The target was a PASTA domain-containing protein from Bacillota.

Target sequence: MISVLGFELKKAVDMLEKCGFTVNCVEYSSRKGVKGNEKRVIRQSFINEDQSRIELVYSLFKTDVDYKAD

Starting minibinder sequence: GPKFSPDEIQELIHLLIQLIMAVQEADSVKEVKESLKSMAKKTKDPRPVNVIQRLVKRVINENPGLSDEDILDKIIEGLEKLLDKAVKIKEKNQ

Co-folded model of the target and the binder:
């Protein structure tokens, strides 16, 4: 299976849809609530037996330092 | 050191995500160290985990006066930056 782990969510969805998969997205619920503004895939799994549907779990990341200027 | 292969980059990304999620839930630096040791035992190739271990050790060693909470925040920051770099390398190889 193509891996989109760590990719920005919109790019990950686009890549998988171009491969013919149906993609469902779920936001990860963090106990401590560390928040950023960049959605990245943290988990990828098939939902069903025929492997036509993929669930992506994403979390929020602060990977871009440009918005931290100042 | 030699460049990481595509398989090593993919393993690095997997381990970084696993550790970032573990650090977010951790209450202490000790818990993070234990998680990292567990990850190291399970990996077939130690090079990706060694990079992560060096990063974590460096953050801890450079910040001896900080609380665990502040050190954990710096660990997450470093891991997220490394993840971004690893993902960009993977994209470039596609």
């Amino acid at each position: 299976m193509i891996s989109v782990l760590g990719f920005e969510l919109k790019k990950a969805v686009d890549m998988l849809e171009k491969c013919g998969f149906t993609v469902n997205c779920v936001e990860y619920s963090s106990r401590k609530g560390v928040k950023g503004n960049e959605k990245r895939v943290i988990r990828q799994s098939f939902i069903n037996e025929d492997q036509s549907r993929i669930e992506l779990v994403y979390s929020l990341f602060k990977t871009d330092v440009d918005y931290k200027a100042d | 050191g030699p460049k990481f292969s595509p398989d090593e980059i993919q393993e690095l990304i997997h381990l970084l995500i696993q550790l970032i999620m573990a650090v977010q839930e951790a209450d202490s630096v000790k818990e993070v160290k234990e998680s990292l040791k567990s990850m190291a035992k399970k990996t077939k190739d130690p090079r990706p985990v060694n990079v992560i271990q060096r990063l974590v050790k460096r953050v801890i060693n450079e910040n001896p006066g900080l609380s665990d909470e502040d050190i954990l925040d710096k660990i997450i920051e470093g891991l997220e930056k490394l993840l971004d770099k690893a993902v960009k390398i993977k994209e470039k190889n596609q």

Every structure and every effect on binding described here came from computational prediction, and none was measured.

The first candidate changed the binder's I to S at position 17 and E to Q at position 77. In our computational screen, the pair was predicted to leave binding about unchanged. I17, in helix 1, had rested against the target's L5 and I42, and the smaller serine reached only I42. Q77, in helix 4, merely grazed target Y67. New contacts from binder M21 and Q24 to target Y28 may have offset the loss. The starting design remained the baseline.

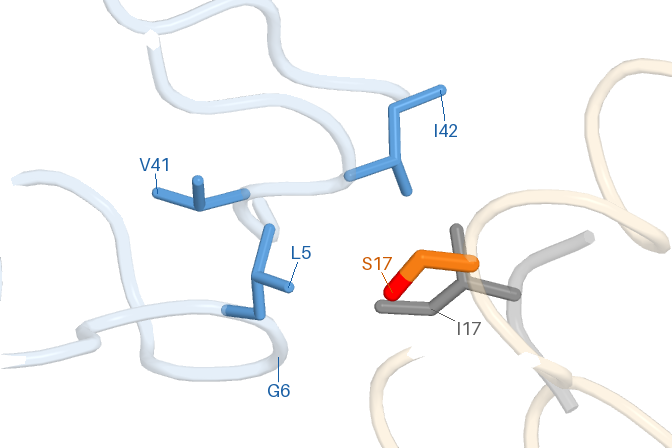
I to S at position 17 beside target L5, G6, V41 and I42, with the old side chain gray, the new one orange and target residues blue. Only one of the repeated predictions is pictured each time, with dashes for its possible hydrogen bonds; the description keeps to bonds found in a majority of the models.

Changing M to S at position 21 and D to Q at position 27 seemed to hurt predicted binding badly. M21 had laid its long nonpolar side chain against the target's Y28 and I42, whereas serine hardly reached Y28. In the loop after helix 1, D27 had formed salt bridges with target R31 and K32, and neutral glutamine held no lasting contact. Either loss could have explained the drop, and neither edit was kept.

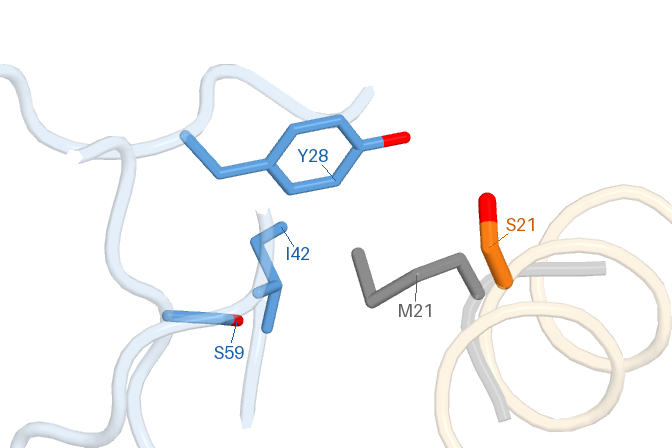
M to S at position 21, with target Y28, I42 and S59.

The edits H to F at position 14 and I to D at position 17 were together predicted to be strongly affinity-reducing. F14 gained a contact with the target's L5, while D17 lost L5 and stayed against I42. Serine had made the same retreat at little apparent cost, so the likelier problem was a carboxylate pressed against a hydrophobic surface, although F14 could not be cleared of blame. The baseline stood.

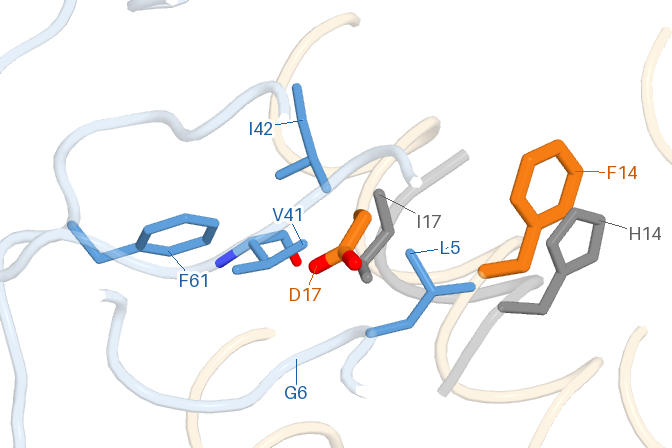
I to D at position 17 and H to F at position 14, with target L5, G6, V41, I42 and F61.

With Q to S at position 10 and I to V at position 20, the complex was expected to form about as readily as before. Q10 had only brushed the target's S3, so serine had little to give up. Valine, one carbon smaller than isoleucine, still sat against target F61, which suggested that either branched hydrophobic residue could serve there. The edits were not carried forward.

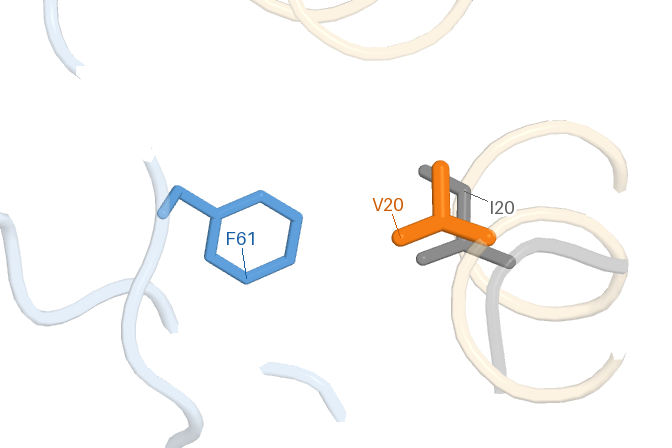
I to V at position 20, with target F61.

In the screen, Q to H at position 24 with E to D at position 77 was predicted to strengthen binding. Q24 had skimmed several target residues without settling on any, whereas the flat histidine ring lay against V34. E77 had lacked a steady partner, but the shorter aspartate formed a salt bridge with target K62. Both new contacts plausibly helped, though their shares could not be separated. This candidate became the baseline.

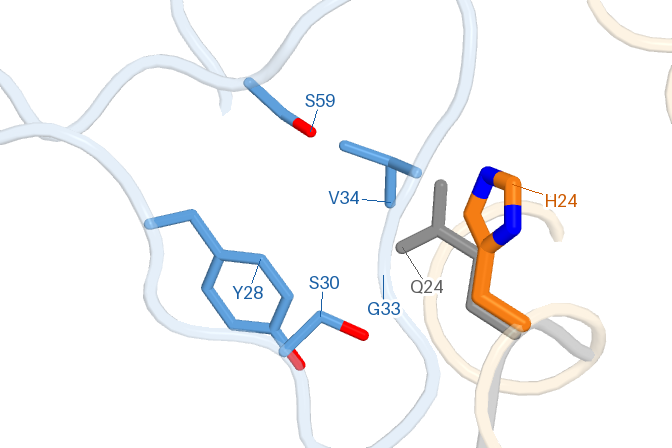
Q to H at position 24, with target Y28, S30, G33, V34 and S59.

Replacing E with A at position 25 and E with P at position 91 appeared very harmful to modelled binding. E25, at the end of helix 1, had hydrogen-bonded to the target's Y28 and paired with R31; alanine offered only a backbone hydrogen bond to R31. In helix 4, E91 had touched target F7 and formed a salt bridge with K11, and proline did neither. Proline also tends to disrupt helices. Both edits were dropped.

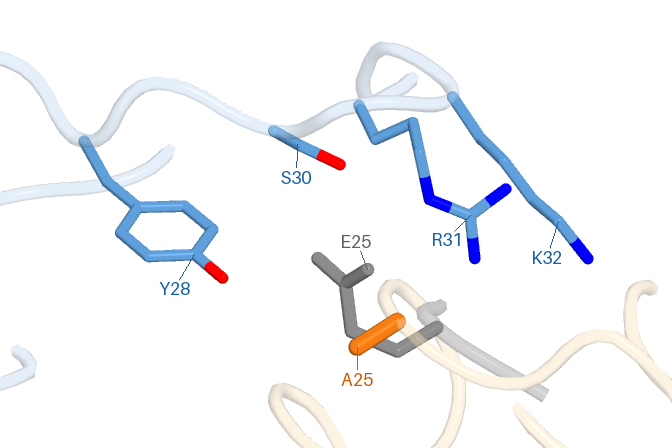
E to A at position 25, with target Y28, S30, R31 and K32.

The combination of E to S at position 25 and D to H at position 84 was classed as affinity-reducing in the prediction. Serine was left barely in reach of the target's Y28 and K32, without the salt bridge to R31. H84 gave up the aspartate's salt bridge to target R40, but lay against T63 and D64 and hydrogen-bonded to D64 and the K62 backbone. These new contacts apparently did not repay the lost charge pairs, and the baseline was retained.

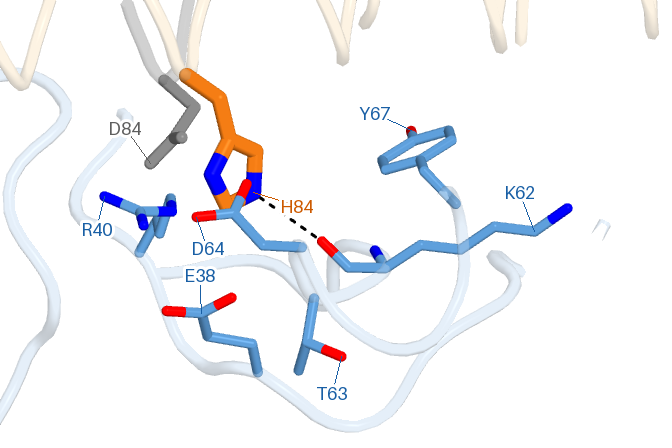
D to H at position 84, with target E38, R40, K62, T63, D64 and Y67.

Given E to Y at position 25 and D to S at position 27, the binder was predicted to form its complex far less readily. Tyrosine preserved a hydrogen bond to the target's Y28 and rested against it, but had no charge to offer R31. S27 lost the salt bridge to target K32, and binder A26 lost its backbone hydrogen bond to that lysine. Holding Y28 thus seemed insufficient once the basic loop was released. Neither edit was adopted.

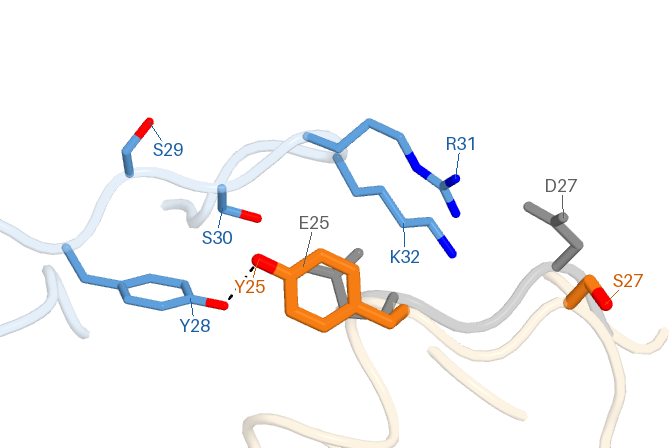
E to Y at position 25 and D to S at position 27, with target Y28, S29, S30, R31 and K32.

The screen predicted little change in binding for E to T at position 80 with E to D at position 91. Threonine stayed against the target's F61 but lacked the glutamate's hydrogen bond to the K62 backbone. D91 kept both the contact with target F7 and the salt bridge to K11. Meanwhile, binder K90 gained hydrogen bonds to target S3 and the L5 backbone. Helix 4 appeared to accept these shorter side chains, but the baseline did not change.

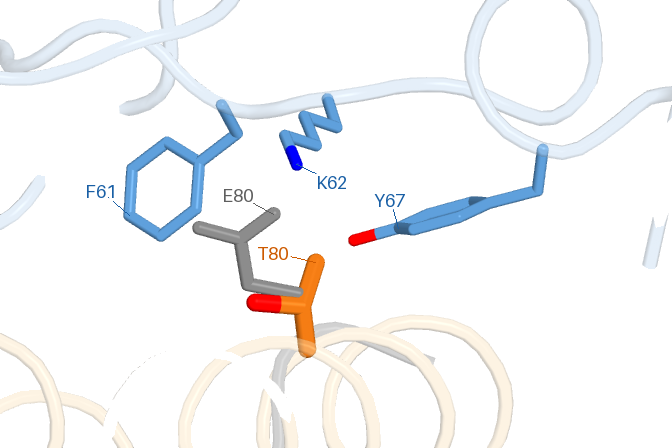
E to T at position 80, with target F61, K62 and Y67.

Exchanging I for K at position 13 and E for D at position 25 looked severely damaging to computed binding. K13 still lay on the target's L5 and added a hydrogen bond to its backbone, though it brought charge to a nonpolar contact. D25 kept the negative charge, yet lost the side-chain links to target Y28 and R31, leaving a backbone hydrogen bond to R31. Glutamate's extra methylene probably supplied the necessary reach. The pair was discarded.

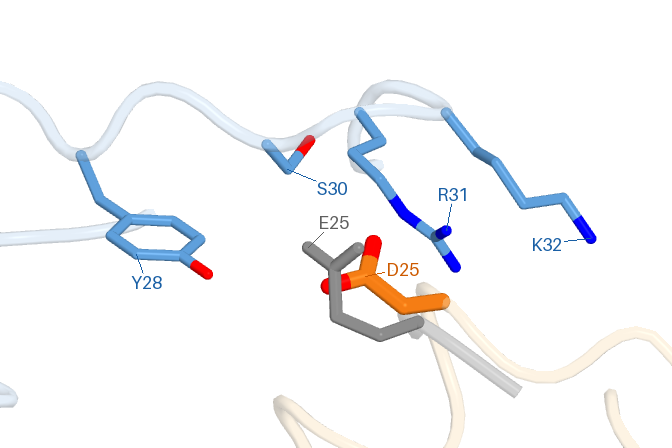
E to D at position 25, with target Y28, S30, R31 and K32.

For E to M at position 25 with A to E at position 26, the prediction was a large reduction in affinity. Methionine had roughly the length of glutamate but no carboxylate, and it only grazed the target's Y28. E26 made the same backbone hydrogen bond to target K32 as alanine had, with no new salt bridge. Moving the acid one position along therefore did not seem to replace E25, and the baseline held.

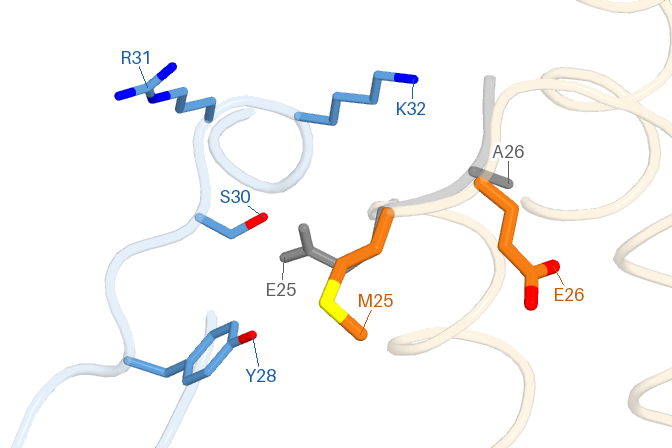
E to M at position 25 and A to E at position 26, with target Y28, S30, R31 and K32.

After M to Y at position 21 and K to L at position 90, the complex was expected to form much less readily. Tyrosine still met the target's Y28 and I42 but no longer S59, and binder E25 lost its hydrogen bond to Y28, perhaps because the rigid ring crowded that area. K90 had rested on target F7 while hydrogen-bonding to the S3 backbone. Leucine could not donate that bond and scarcely reached F7. Both edits were set aside.

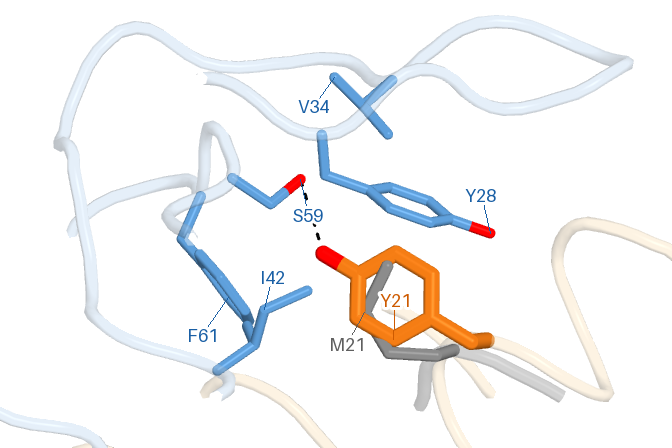
M to Y at position 21, with target Y28, V34, I42, S59 and F61.

In the screen, I to Y at position 17 with K to H at position 81 was predicted to weaken binding sharply. The binder could not be placed on the target with confidence, so no new contacts could be read. K81 had had no steady partner, while I17 had sat against target L5 and I42. An aromatic ring too bulky for that space was a reasonable guess, but only a guess. The baseline stayed in place.

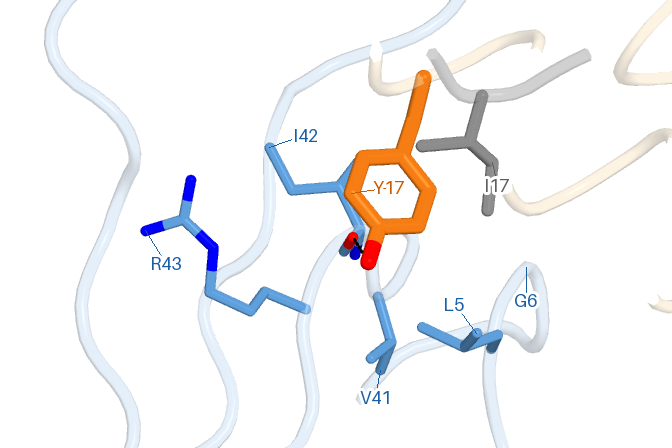
I to Y at position 17, with target L5, G6, V41, I42 and R43.

Changing H to Y at position 14 and K to R at position 90 seemed to matter little for predicted binding. H14 had been at the fringe of the target's L5, and tyrosine made no persistent contact. R90 stayed against target F7 and hydrogen-bonded to S3 and the L5 backbone. Like lysine, and unlike leucine, arginine combined a long aliphatic stem with a hydrogen-bonding tip, which probably suited this spot. The edits were not retained.

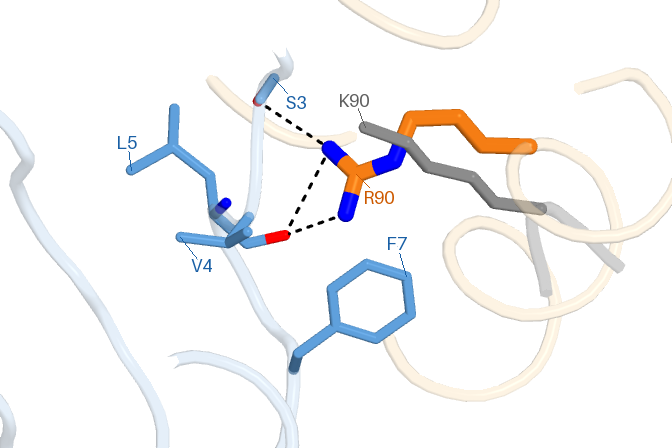
K to R at position 90, with target S3, V4, L5 and F7.

Together, D to A at position 77 and E to H at position 80 came out as strongly affinity-reducing in the model. Alanine traded the salt bridge to the target's K62 for contacts with V65 and Y67. H80 remained on target F61 but hydrogen-bonded to E38 and R40 in place of the K62 backbone. Binder L83 slipped off F61, D84 came close to the like-charged target E38, and E25 lost its salt bridge to R31. The spread of changes suggested that the binder had shifted, and the candidate was passed over.

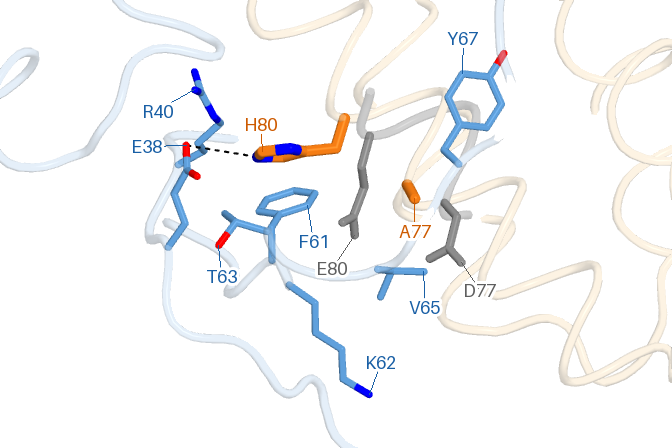
E to H at position 80 and D to A at position 77, with target E38, R40, F61, K62, T63, V65 and Y67.

A binder carrying E to F at position 25 and D to E at position 27 was predicted to associate far less readily. Phenylalanine lay against the target's Y28 and S30 but could supply neither the hydrogen bond nor the salt bridge of E25. E27, although still acidic, lost its hold on target K32. Side-chain geometry appeared to count alongside charge in this region. The baseline was kept.

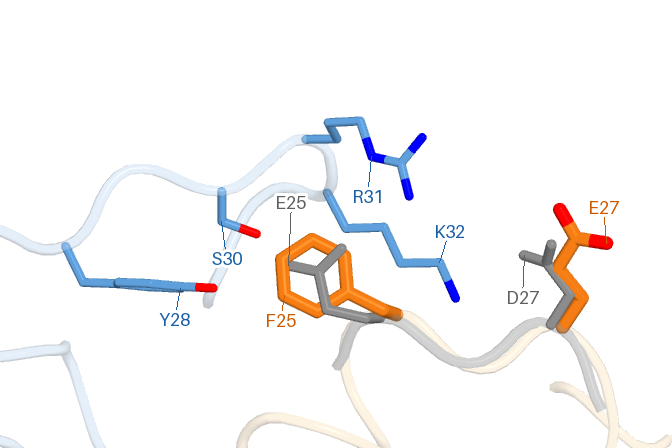
E to F at position 25 and D to E at position 27, with target Y28, S30, R31 and K32.

The screen predicted much weaker binding for D to A at position 27 with V to Q at position 87. No reliable arrangement of the complex emerged, so only the old contacts offered clues. Alanine could not reproduce the salt bridge from D27 to the target's K32. V87 had nestled against target G6 and F7, where a longer, polar glutamine might have fitted poorly. Neither edit went forward.

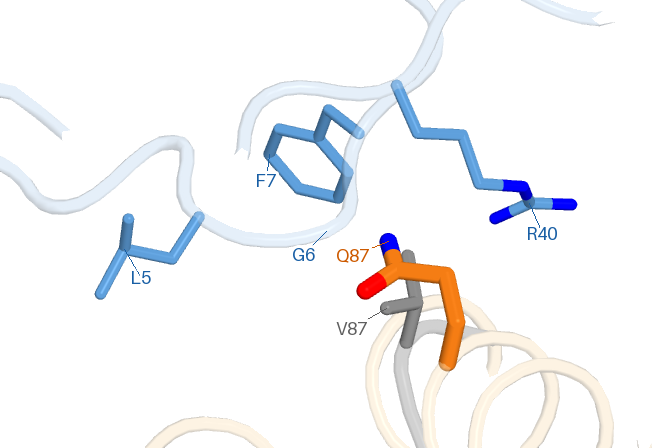
V to Q at position 87, with target L5, G6, F7 and R40.

Shortening I to V at position 13 and E to D at position 80 appeared to make little difference to computed binding. V13 only skimmed the target's L5 and G6, where isoleucine had sat firmly on L5. D80 likewise drew back from target F61 and lost the hydrogen bond to the K62 backbone. As with threonine earlier, that bond seemed dispensable. The baseline was left as it was.

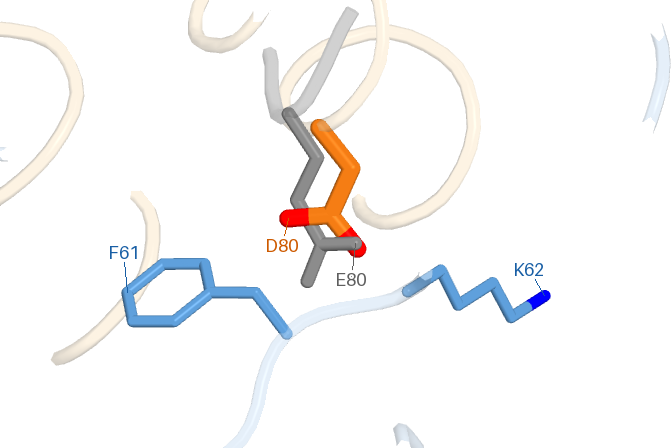
E to D at position 80, with target F61 and K62.

The edits Q to E at position 10 and Q to E at position 53 were jointly predicted to be affinity-enhancing. E10 hydrogen-bonded to the target's S3, as Q10 had in the baseline, and position 53, in helix 3, made no steady target contact before or after. Binder K90 gained hydrogen bonds to target S3 and the L5 backbone, but these had also appeared in candidates that did not improve. The contacts thus left the gain largely unexplained. This candidate became the baseline.

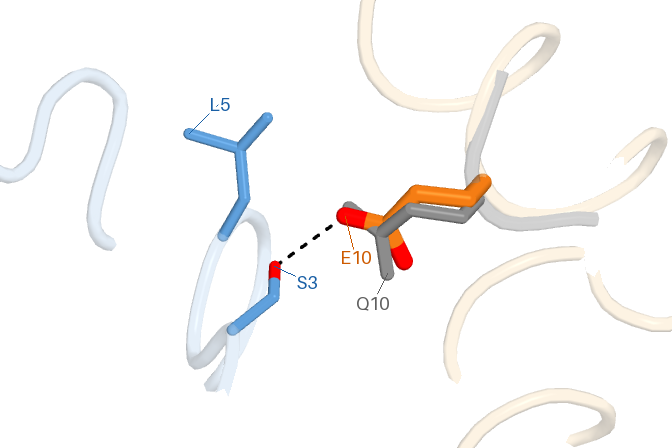
Q to E at position 10, with target S3 and L5.

That design, carrying E10, H24, E53 and D77, was the best overall. It had a confidently modelled interface and was predicted to bind far better than the starting design.

Final sequence: GPKFSPDEIEELIHLLIQLIMAVHEADSVKEVKESLKSMAKKTKDPRPVNVIERLVKRVINENPGLSDEDILDKIIDGLEKLLDKAVKIKEKNQ

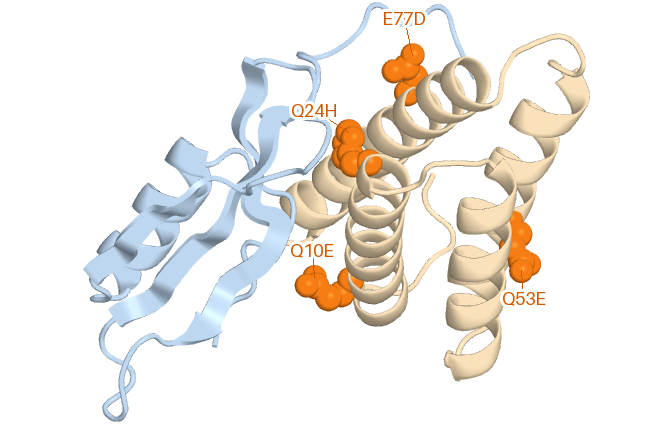
The whole final complex, with the target pale blue, the binder pale orange and the side chains that differ from the start as orange spheres.

The predictions favored a binder that placed nonpolar side chains from helices 1 and 4 on the target's hydrophobic surface: I13 and I17 on L5, I17 and M21 on I42, M21 on Y28, I20 and L83 on F61, and V87 on G6 and F7. Smaller neutral residues were tolerated at binder positions 13, 17 and 20. Candidates with K13, D17, Y17, S21, Y21 or Q87 fared badly.

Around that core, the predictions favored acids of the appropriate length facing the target's basic residues. The clearest case was binder E25, reaching target Y28 and R31, followed by D27 beside R31 and K32; every candidate that altered either was predicted to bind more weakly. Helix 4 continued the pattern with D77 for target K62, D84 for R40, and E or D at position 91 for K11. Position 90 suited K or R, spanning target F7 and S3, and the improved candidates also brought H24 against target V34 and E10 beside S3.

Because edits always came in pairs, each preference remained an inference. On the whole, the predictions argued against removing or resizing the acids at binder positions 25 and 27, putting charge or extra bulk into the nonpolar core, and placing proline in helix 4.